Designing an antibody Fv against a GIY-YIG domain-containing protein

The target is a GIY-YIG domain-containing protein from Alphaproteobacteria.

Target sequence: MRQFYVYILAKHRHGALYIGVTNDLIRRVYEHREGLAPGFTKWQGIKQLVYYEQHATAATAIQREKTMKGWPRAWKIQTIEELNPTWTDLYEEICR

Starting Fv, numbered sequentially along each chain: VH: EVQLQESGTELVKPGASVKISCKASGYISSENLAHWVKQRPEQGLEWIGYILEEAGETKYNEKFKVKATLTADQSSSTAYMQLNSLTSEDSAVYFCKREDLFDSAIDYWGQGTTLTVSS VL: DIELTQSPSSLSASLGGKVTITCKASQDVSGNIGWYQHKPGKGPRLLIHYATNLLPGIPSRFRGSGSGRDYSFSISNLEGGDIATYYCLQDYDGDTFGGGTKLEIK

The two are predicted to dock like this:
Amino acid sequence: MRQFYVYILAKHRHGALYIGVTNDLIRRVYEHREGLAPGFTKWQGIKQLVYYEQHATAATAIQREKTMKGWPRAWKIQTIEELNPTWTDLYEEICR
Amino acid sequence: EVQLQESGTELVKPGASVKISCKASGYISSENLAHWVKQRPEQGLEWIGYILEEAGETKYNEKFKVKATLTADQSSSTAYMQLNSLTSEDSAVYFCKREDLFDSAIDYWGQGTTLTVSS
Amino acid sequence: DIELTQSPSSLSASLGGKVTITCKASQDVSGNIGWYQHKPGKGPRLLIHYATNLLPGIPSRFRGSGSGRDYSFSISNLEGGDIATYYCLQDYDGDTFGGGTKLEIK
């Protein structure tokens, strides 16, 4: 059964944020961390996985990501801190 | 560099079906959306729908929900659109567009497939 | 479905001039507006994404603005190469193109 993820990367606690969608969270975050994808996160050094949520369909994940991109920064931070109050890089946890 | 190769020009009879393809070459993320867009003279561009190539999930413009069926073959990096019960209103240029789900600013367009429906 | 009302449907302007195209959505699209340039015989070209962000290689004389339901696109210092049809696109919920604006330069 395929799962989709909306995720947030951060440069550091309360730093620059990137919101994305994927169906393979481990691979996608690895690509960001290793600088293998061109674009904003590579040039800004935004590599730490600080938030993710699961969706059953691509359509709901895509809509959610677009909604979250339109949020005030404070709402994005609140969402991160509800799951991850210490802004711990979650990458190692998802790889277990 | 990514290039999209659409199927060639098609001349078909009313009532028939046609299946047009969009093959990507070069590096493209496996998490890409393959969109289809219709252009008729004086009508501008109309979005038909997308398919998420890796997962097969689709979303359609309600206008095209019965007319079009979107499929994909991830192993060949090819997206397909089947158009059913063709009429003269279906005569148009059909573009495919590939959008990276990771970065929506990265999109690639084919040169279009011209479909002519005539008796 | 979200509707886009693009105005005007055609424009005629002089070299070196400025034009403005507007795009109004039937509901708030939270900045999810792209602007495309389309020339005959070629695929459409994305110029601006997320309402205001120029794609790499697009000159700064192209500009996007707006929020909510109301969006604008302008071209300054018009050049002959700008002759094209321009479209707004919302991609907030599915995709919808505006009706297009044909630009002619005299």

Every structure and effect described here comes from computational prediction, and binding has not been measured.

Mutant 1. Heavy S29K/E57Y is a poorer predicted binder than the starting design, which remains the parent. In the parent, heavy S29 in CDR-H1 hydrogen bonds to target R28, while heavy E57 in CDR-H2 lies against target T57 and A58 and hydrogen bonds to the backbone of A58 and A59. The mutant cannot be placed reliably on the target. Lysine near an arginine and a bulky ring at the start of a helix are both plausible liabilities, but their effects cannot be separated.

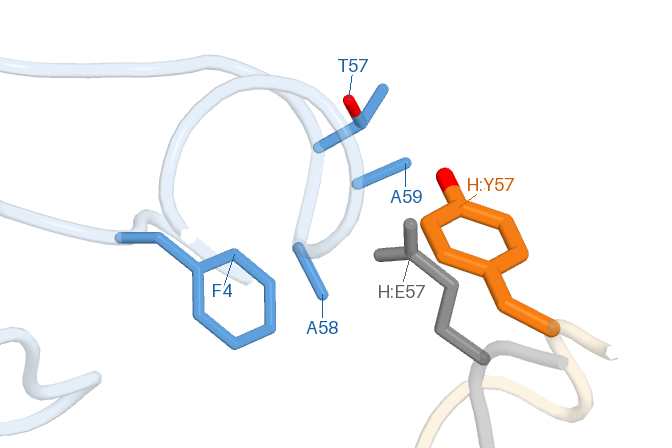
Heavy E57Y beside target F4, T57, A58 and A59, with the old side chain in gray, the new one in orange and target residues in blue. Only one of the repeated predictions is pictured each time, with dashes for its possible hydrogen bonds; only those that persist from model to model count as bonds in the text.

Mutant 2. Heavy Y50D reduces predicted binding and is dropped. The parent's tyrosine, in CDR-H2, only grazes target A59 and I62, yet with aspartate there is no dependable model of the complex. A charge may be unwelcome beside these nonpolar residues, or the ring may support the surrounding binder loops.

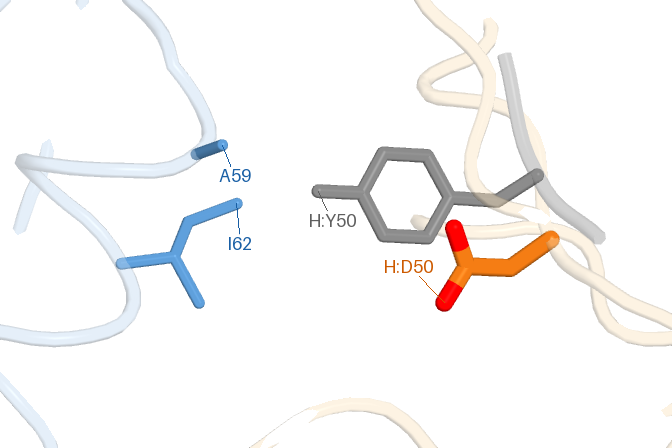
Heavy Y50D with target A59 and I62.

Mutant 3. Heavy Y50H is also a poorer predicted binder, so the tyrosine stays. Histidine keeps an aromatic ring near target A59 and I62 without adding a negative charge, but the binding mode is again uncertain. Charge alone therefore cannot account for both mutants. Tyrosine's size and shape may matter in a way that its faint target contacts do not explain.

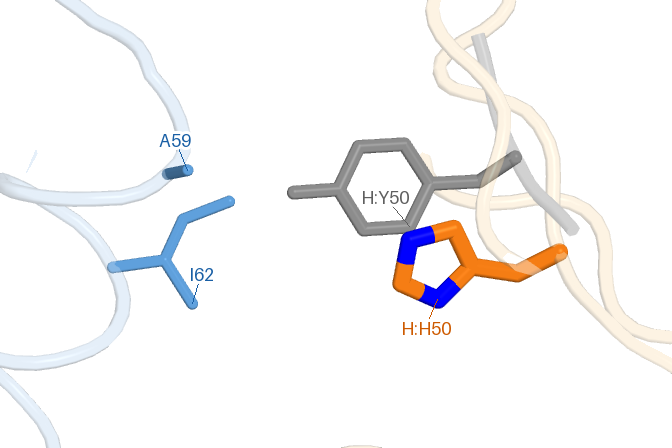
Heavy Y50H with target A59 and I62.

Mutant 4. With light N32L/D93E, predicted binding is reduced, and neither mutation is kept. Light N32 in CDR-L1 rests against target K66, and light D93 in CDR-L3 just brushes target Q63. The mutant has no well-defined placement. Leucine may be a poor substitute for a polar amide beside the lysine, though the longer acid at light 93 could also be responsible.

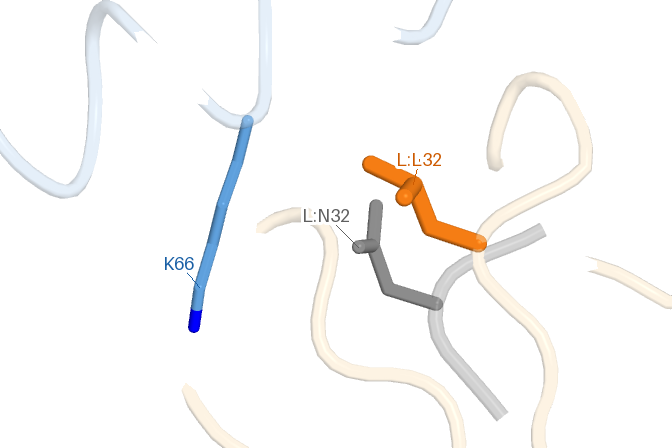
Light N32L with target K66.

Mutant 5. Heavy A55M/F102W leaves predicted binding essentially unchanged, and the parent is retained. In CDR-H2, methionine extends the alanine's contact with target F4 to R2 and N23. In CDR-H3, tryptophan keeps the backbone hydrogen bond to target Y18 and the packing on R28, but gives up the phenylalanine's packing on target Y18, H32 and A37. Heavy S29 also loses its hydrogen bond to target R28. Gains and losses may roughly cancel.

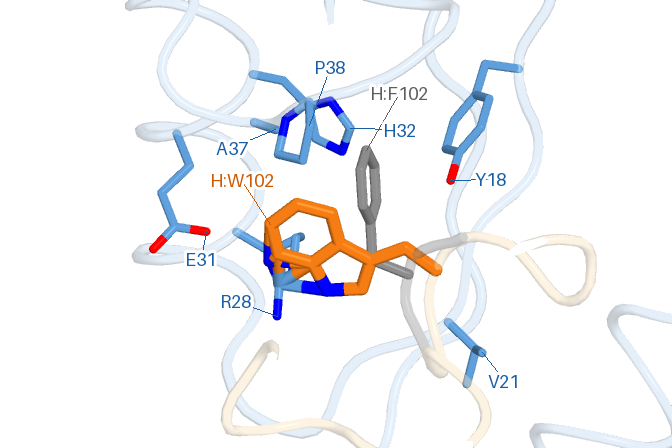
Heavy F102W with target Y18, V21, R28, E31, H32, A37 and P38.

Mutant 6. Heavy E31D gives a poorer predicted binder and is set aside. The parent's CDR-H1 glutamate sits against target T22 and N23, hydrogen bonds to T22 and the backbone of N23 and D24, and forms salt bridges with R27 and R28. With aspartate, the prediction finds no convincing arrangement. Since the charge is preserved, the likely problem is reach: aspartate is one methylene shorter.

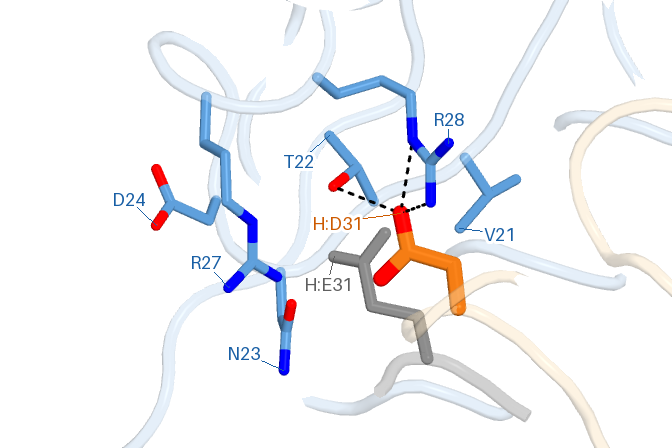
Heavy E31D with target V21, T22, N23, D24, R27 and R28.

Mutant 7. Predicted binding is reduced by light Y50I, which is not kept. This CDR-L2 tyrosine lies along target K69 and hydrogen bonds to its backbone. Isoleucine has neither a hydroxyl nor a flat face for the lysine's aliphatic chain to rest on, which may be why the complex is no longer modelled with confidence.

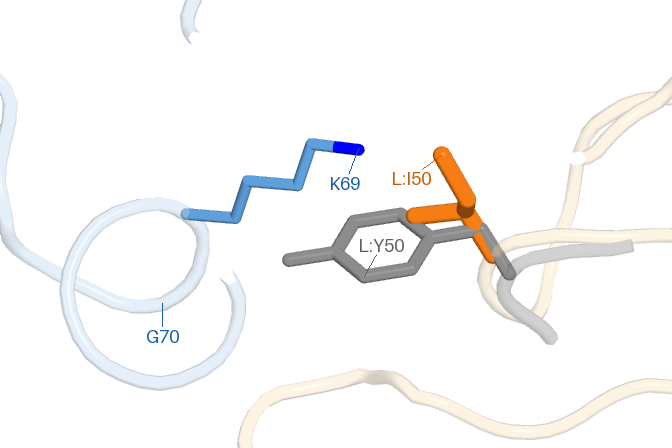
Light Y50I with target K69 and G70.

Mutant 8. Heavy L52A is a poorer predicted binder, and the starting design is still the parent. The CDR-H2 leucine packs against F4 on a target strand, whereas the alanine mutant has no trustworthy placement. A methyl group is probably too small to cover the phenylalanine, suggesting that this position needs bulk.

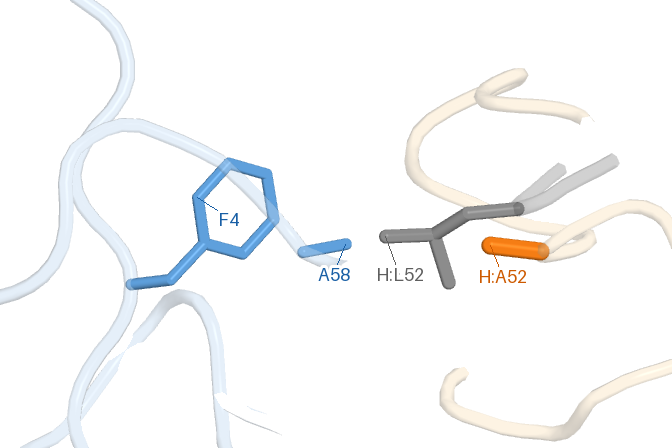
Heavy L52A with target F4 and A58.

Mutant 9. Heavy Y27F/E31R reduces predicted binding and is discarded. Heavy Y27 in CDR-H1 makes only marginal contact with the target's own E31. Arginine at heavy 31 puts a positive charge where the parent pairs with target R27 and R28, and the modelled complex becomes unreliable. Repulsion is the likelier cause, consistent with a need for both glutamate's charge and its length, although Y27F is not tested alone.

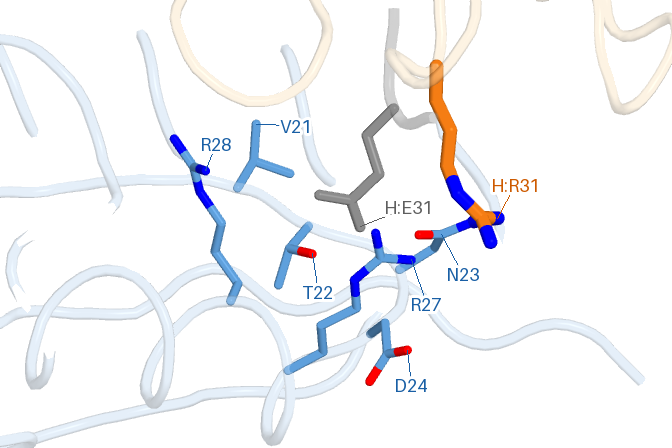
Heavy E31R with target V21, T22, N23, D24, R27 and R28.

Mutant 10. For light Y92F, predicted binding is about the same, so the parent stands. Removing the hydroxyl from this CDR-L3 residue costs the hydrogen bond to target T67. Phenylalanine keeps the backbone hydrogen bond to target Q63 and the packing on K66, and now packs on Q63 too. Covering this part of the helix seems to matter more than the hydroxyl does.

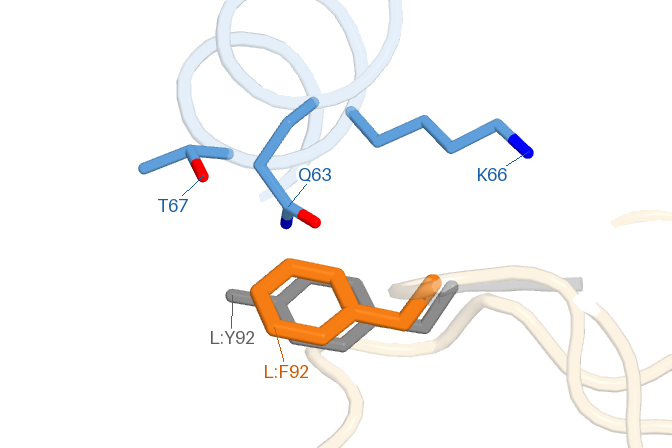
Light Y92F with target Q63, K66 and T67.

Mutant 11. Heavy F102H is a better predicted binder and becomes the parent. The Fv shifts on the target. Phenylalanine had packed on target Y18, R28, H32 and A37; histidine still packs on Y18, hydrogen bonds to it through the side chain, and uses its backbone to hydrogen bond to target K69. Heavy E31 trades target T22 for Y7 and V21, heavy Y50 settles against target I62, and heavy S29 releases target R28. A smaller, polar ring may suit this partly polar surface, though the gain could also come from the overall repositioning.

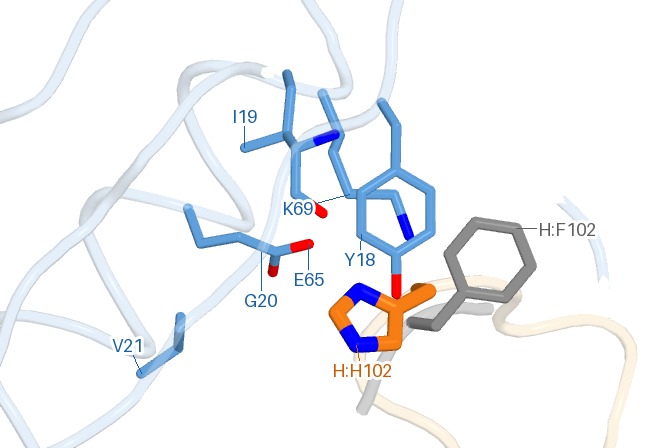
Heavy F102H, with the old binder superimposed on the new pose, beside target Y18, I19, G20, V21, E65 and K69.

Mutant 12. Heavy S104R improves predicted binding and is carried forward along with F102H. The CDR-H3 serine scarcely reaches target K69, whereas arginine forms a salt bridge with E65 on the target helix. The Fv moves again: heavy E31 leaves target Y7 and V21 to regain T22 and the N23 backbone, and heavy Y27 loses contact with target P38. The new charge pair appears to outweigh the arginine's closeness to positively charged target K66.

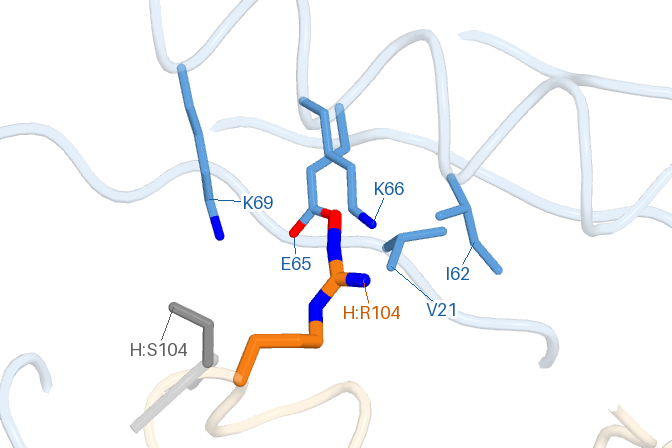
Heavy S104R, with the old binder superimposed on the new pose, beside target V21, I62, E65, K66 and K69.

Mutant 13. Heavy A55Y with light Y92L leaves predicted binding about level with the F102H/S104R parent, and is not adopted. Heavy Y55 keeps the alanine's contact with target R2 but exchanges F4 for N23. Light L92 still covers target Q63 and K66 while losing T67. Elsewhere, heavy E57 leaves target F4 and hydrogen bonds to the A59 backbone, and target K66 gains a salt bridge from heavy E99 and a hydrogen bond from light N32. These may offset the losses, and leucine appears to supply enough bulk at light 92.

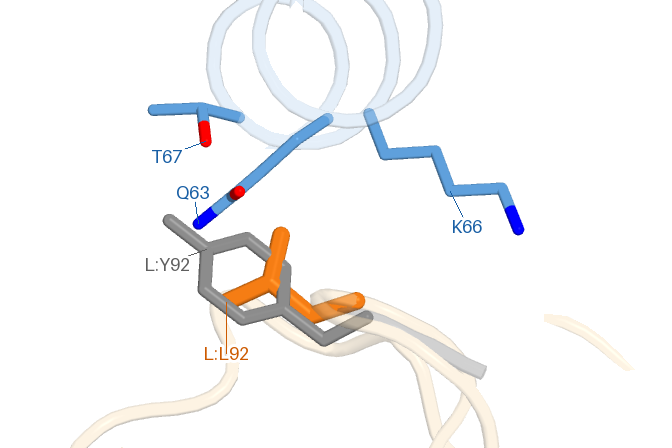
Light Y92L with target Q63, K66 and T67.

Mutant 14. Heavy A55P with light Y92S is a poorer predicted binder, so the parent is unchanged. Proline hardly contacts target F4, where alanine packed on both R2 and F4. Serine makes a backbone hydrogen bond to target Q63 but loses the tyrosine's packing along Q63, K66 and T67. Heavy E31 also lets go of target T22 and the N23 backbone. New contacts, including heavy L101 with target F4 and heavy H102 with target T22, apparently do not compensate. Either lost bulk at light 92 or a proline-constrained CDR-H2 could be the cause.

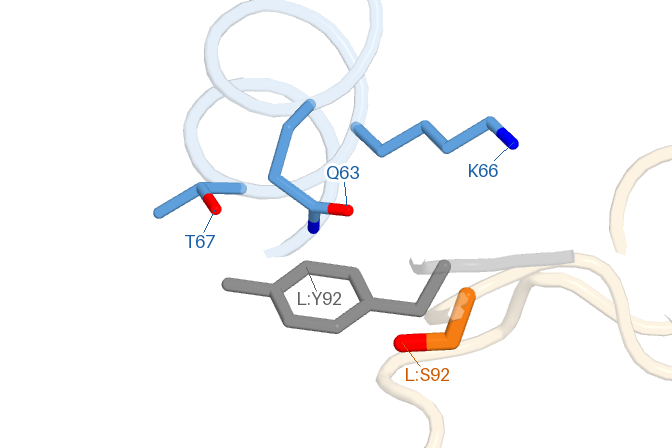
Light Y92S with target Q63, K66 and T67.

Mutant 15. With heavy R104N and light D93S, predicted binding is greatly reduced, and both are rejected. Asparagine loses the salt bridge to target E65 and makes no consistent target contact, while light 93 remains at the fringe of target Q63. The Fv shifts, losing light N32's packing on target K66, light Y92's hydrogen bond to T67 and heavy E31's packing on N23. New salt bridges from heavy E31 to target R28 and heavy E99 to target K66 do not rescue it. The missing arginine is the main suspect.

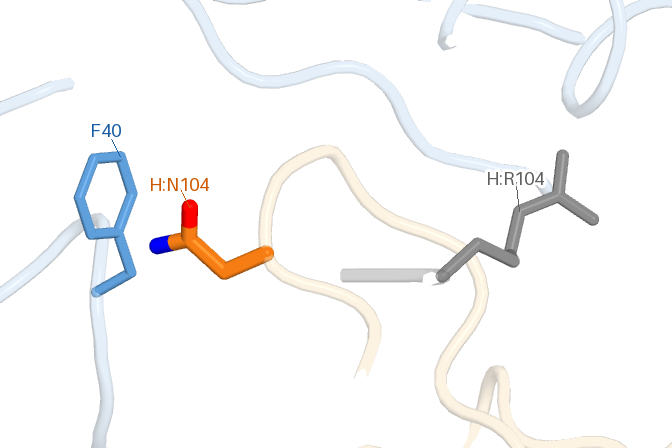
Heavy R104N, with the old binder superimposed on the new pose, beside target F40.

Mutant 16. Heavy R104M with light D93T is a much poorer predicted binder, and the parent keeps its arginine. Methionine is long but uncharged, and finds no lasting partner in place of target E65. Threonine at light 93 only skims target Q63. Heavy E31 and E54 lose contacts with target N23, although others form, including light Y50 against target K69. Together with mutant 15, this suggests that heavy 104 needs charge as well as length, but both mutants also remove light D93, so its contribution remains open.

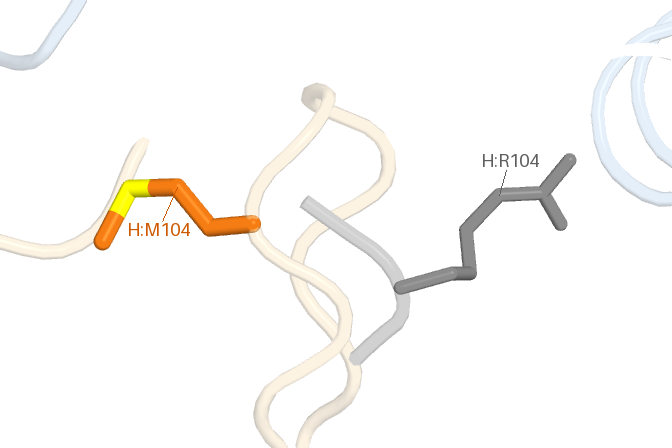
Heavy R104M, with no target residue near enough to be drawn.

Mutant 17. Heavy L52Y/E57Q improves predicted binding and replaces the parent. Tyrosine keeps the leucine's packing on target F4, extends it to N23 and A58, and hydrogen bonds to both the side chain and backbone of N23. Glutamine loses the glutamate's contact with target T57 but still packs on F4 and A58 and hydrogen bonds to the A58 backbone, which needs no charge. Heavy E54 now packs on target N23 as well. The tyrosine's broader contacts offer a plausible explanation and fit the result with L52A, but neither mutation is tested alone.

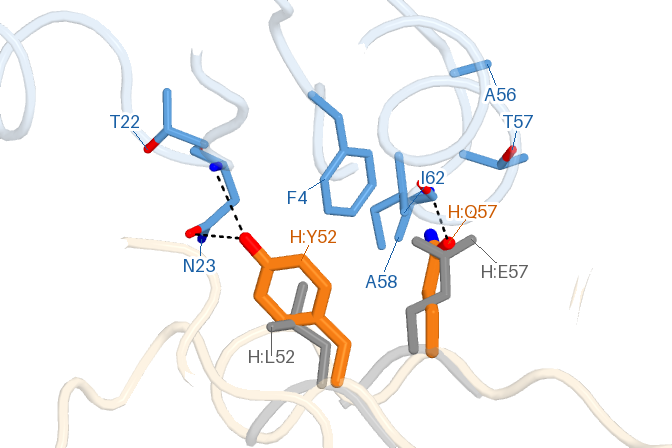
Heavy L52Y/E57Q with target F4, T22, N23, A56, T57, A58 and I62.

The best design overall is mutant 17, which carries heavy L52Y/E57Q/F102H/S104R and the original light chain. It is a far better predicted binder than the starting Fv, and its interface is modelled with confidence.

Final sequence: VH: EVQLQESGTELVKPGASVKISCKASGYISSENLAHWVKQRPEQGLEWIGYIYEEAGQTKYNEKFKVKATLTADQSSSTAYMQLNSLTSEDSAVYFCKREDLHDRAIDYWGQGTTLTVSS VL: DIELTQSPSSLSASLGGKVTITCKASQDVSGNIGWYQHKPGKGPRLLIHYATNLLPGIPSRFRGSGSGRDYSFSISNLEGGDIATYYCLQDYDGDTFGGGTKLEIK

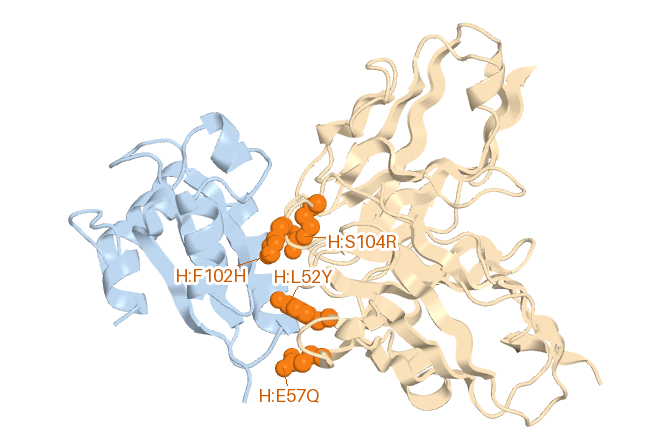
The final complex, with the target in pale blue, the binder in pale orange and the side chains that differ from the start as orange spheres.

Around target T22, N23 and R27, the predictions favor acidic side chains with enough reach: heavy E31, supported by heavy E54. Over target F4, N23 and A58, they favor a large residue that both packs and hydrogen bonds, heavy Y52, paired with Q57. Heavy L33 and L101 provide nonpolar cover for target I62, with L101 also meeting V21, though neither is varied here.

In CDR-H3, the predictions favor arginine at heavy 104 to pair with target E65, despite the nearby lysines. They also prefer histidine to phenylalanine at heavy 102, although its partner changes between models and is target R28 in the final one. Along the target helix from Q63 to K69, light N32 and D91 engage K66, light Y50 lies against K69, and light 92 appears to need bulk more than a hydroxyl.

The predictions argue against shortening heavy E31 or reversing its charge, shrinking heavy 52, neutralizing heavy R104, and replacing Y50 in either chain with the residues tried. Proline at heavy 55, serine at light 92 and changes to light N32 or D93 also call for caution, though each is seen only alongside another mutation.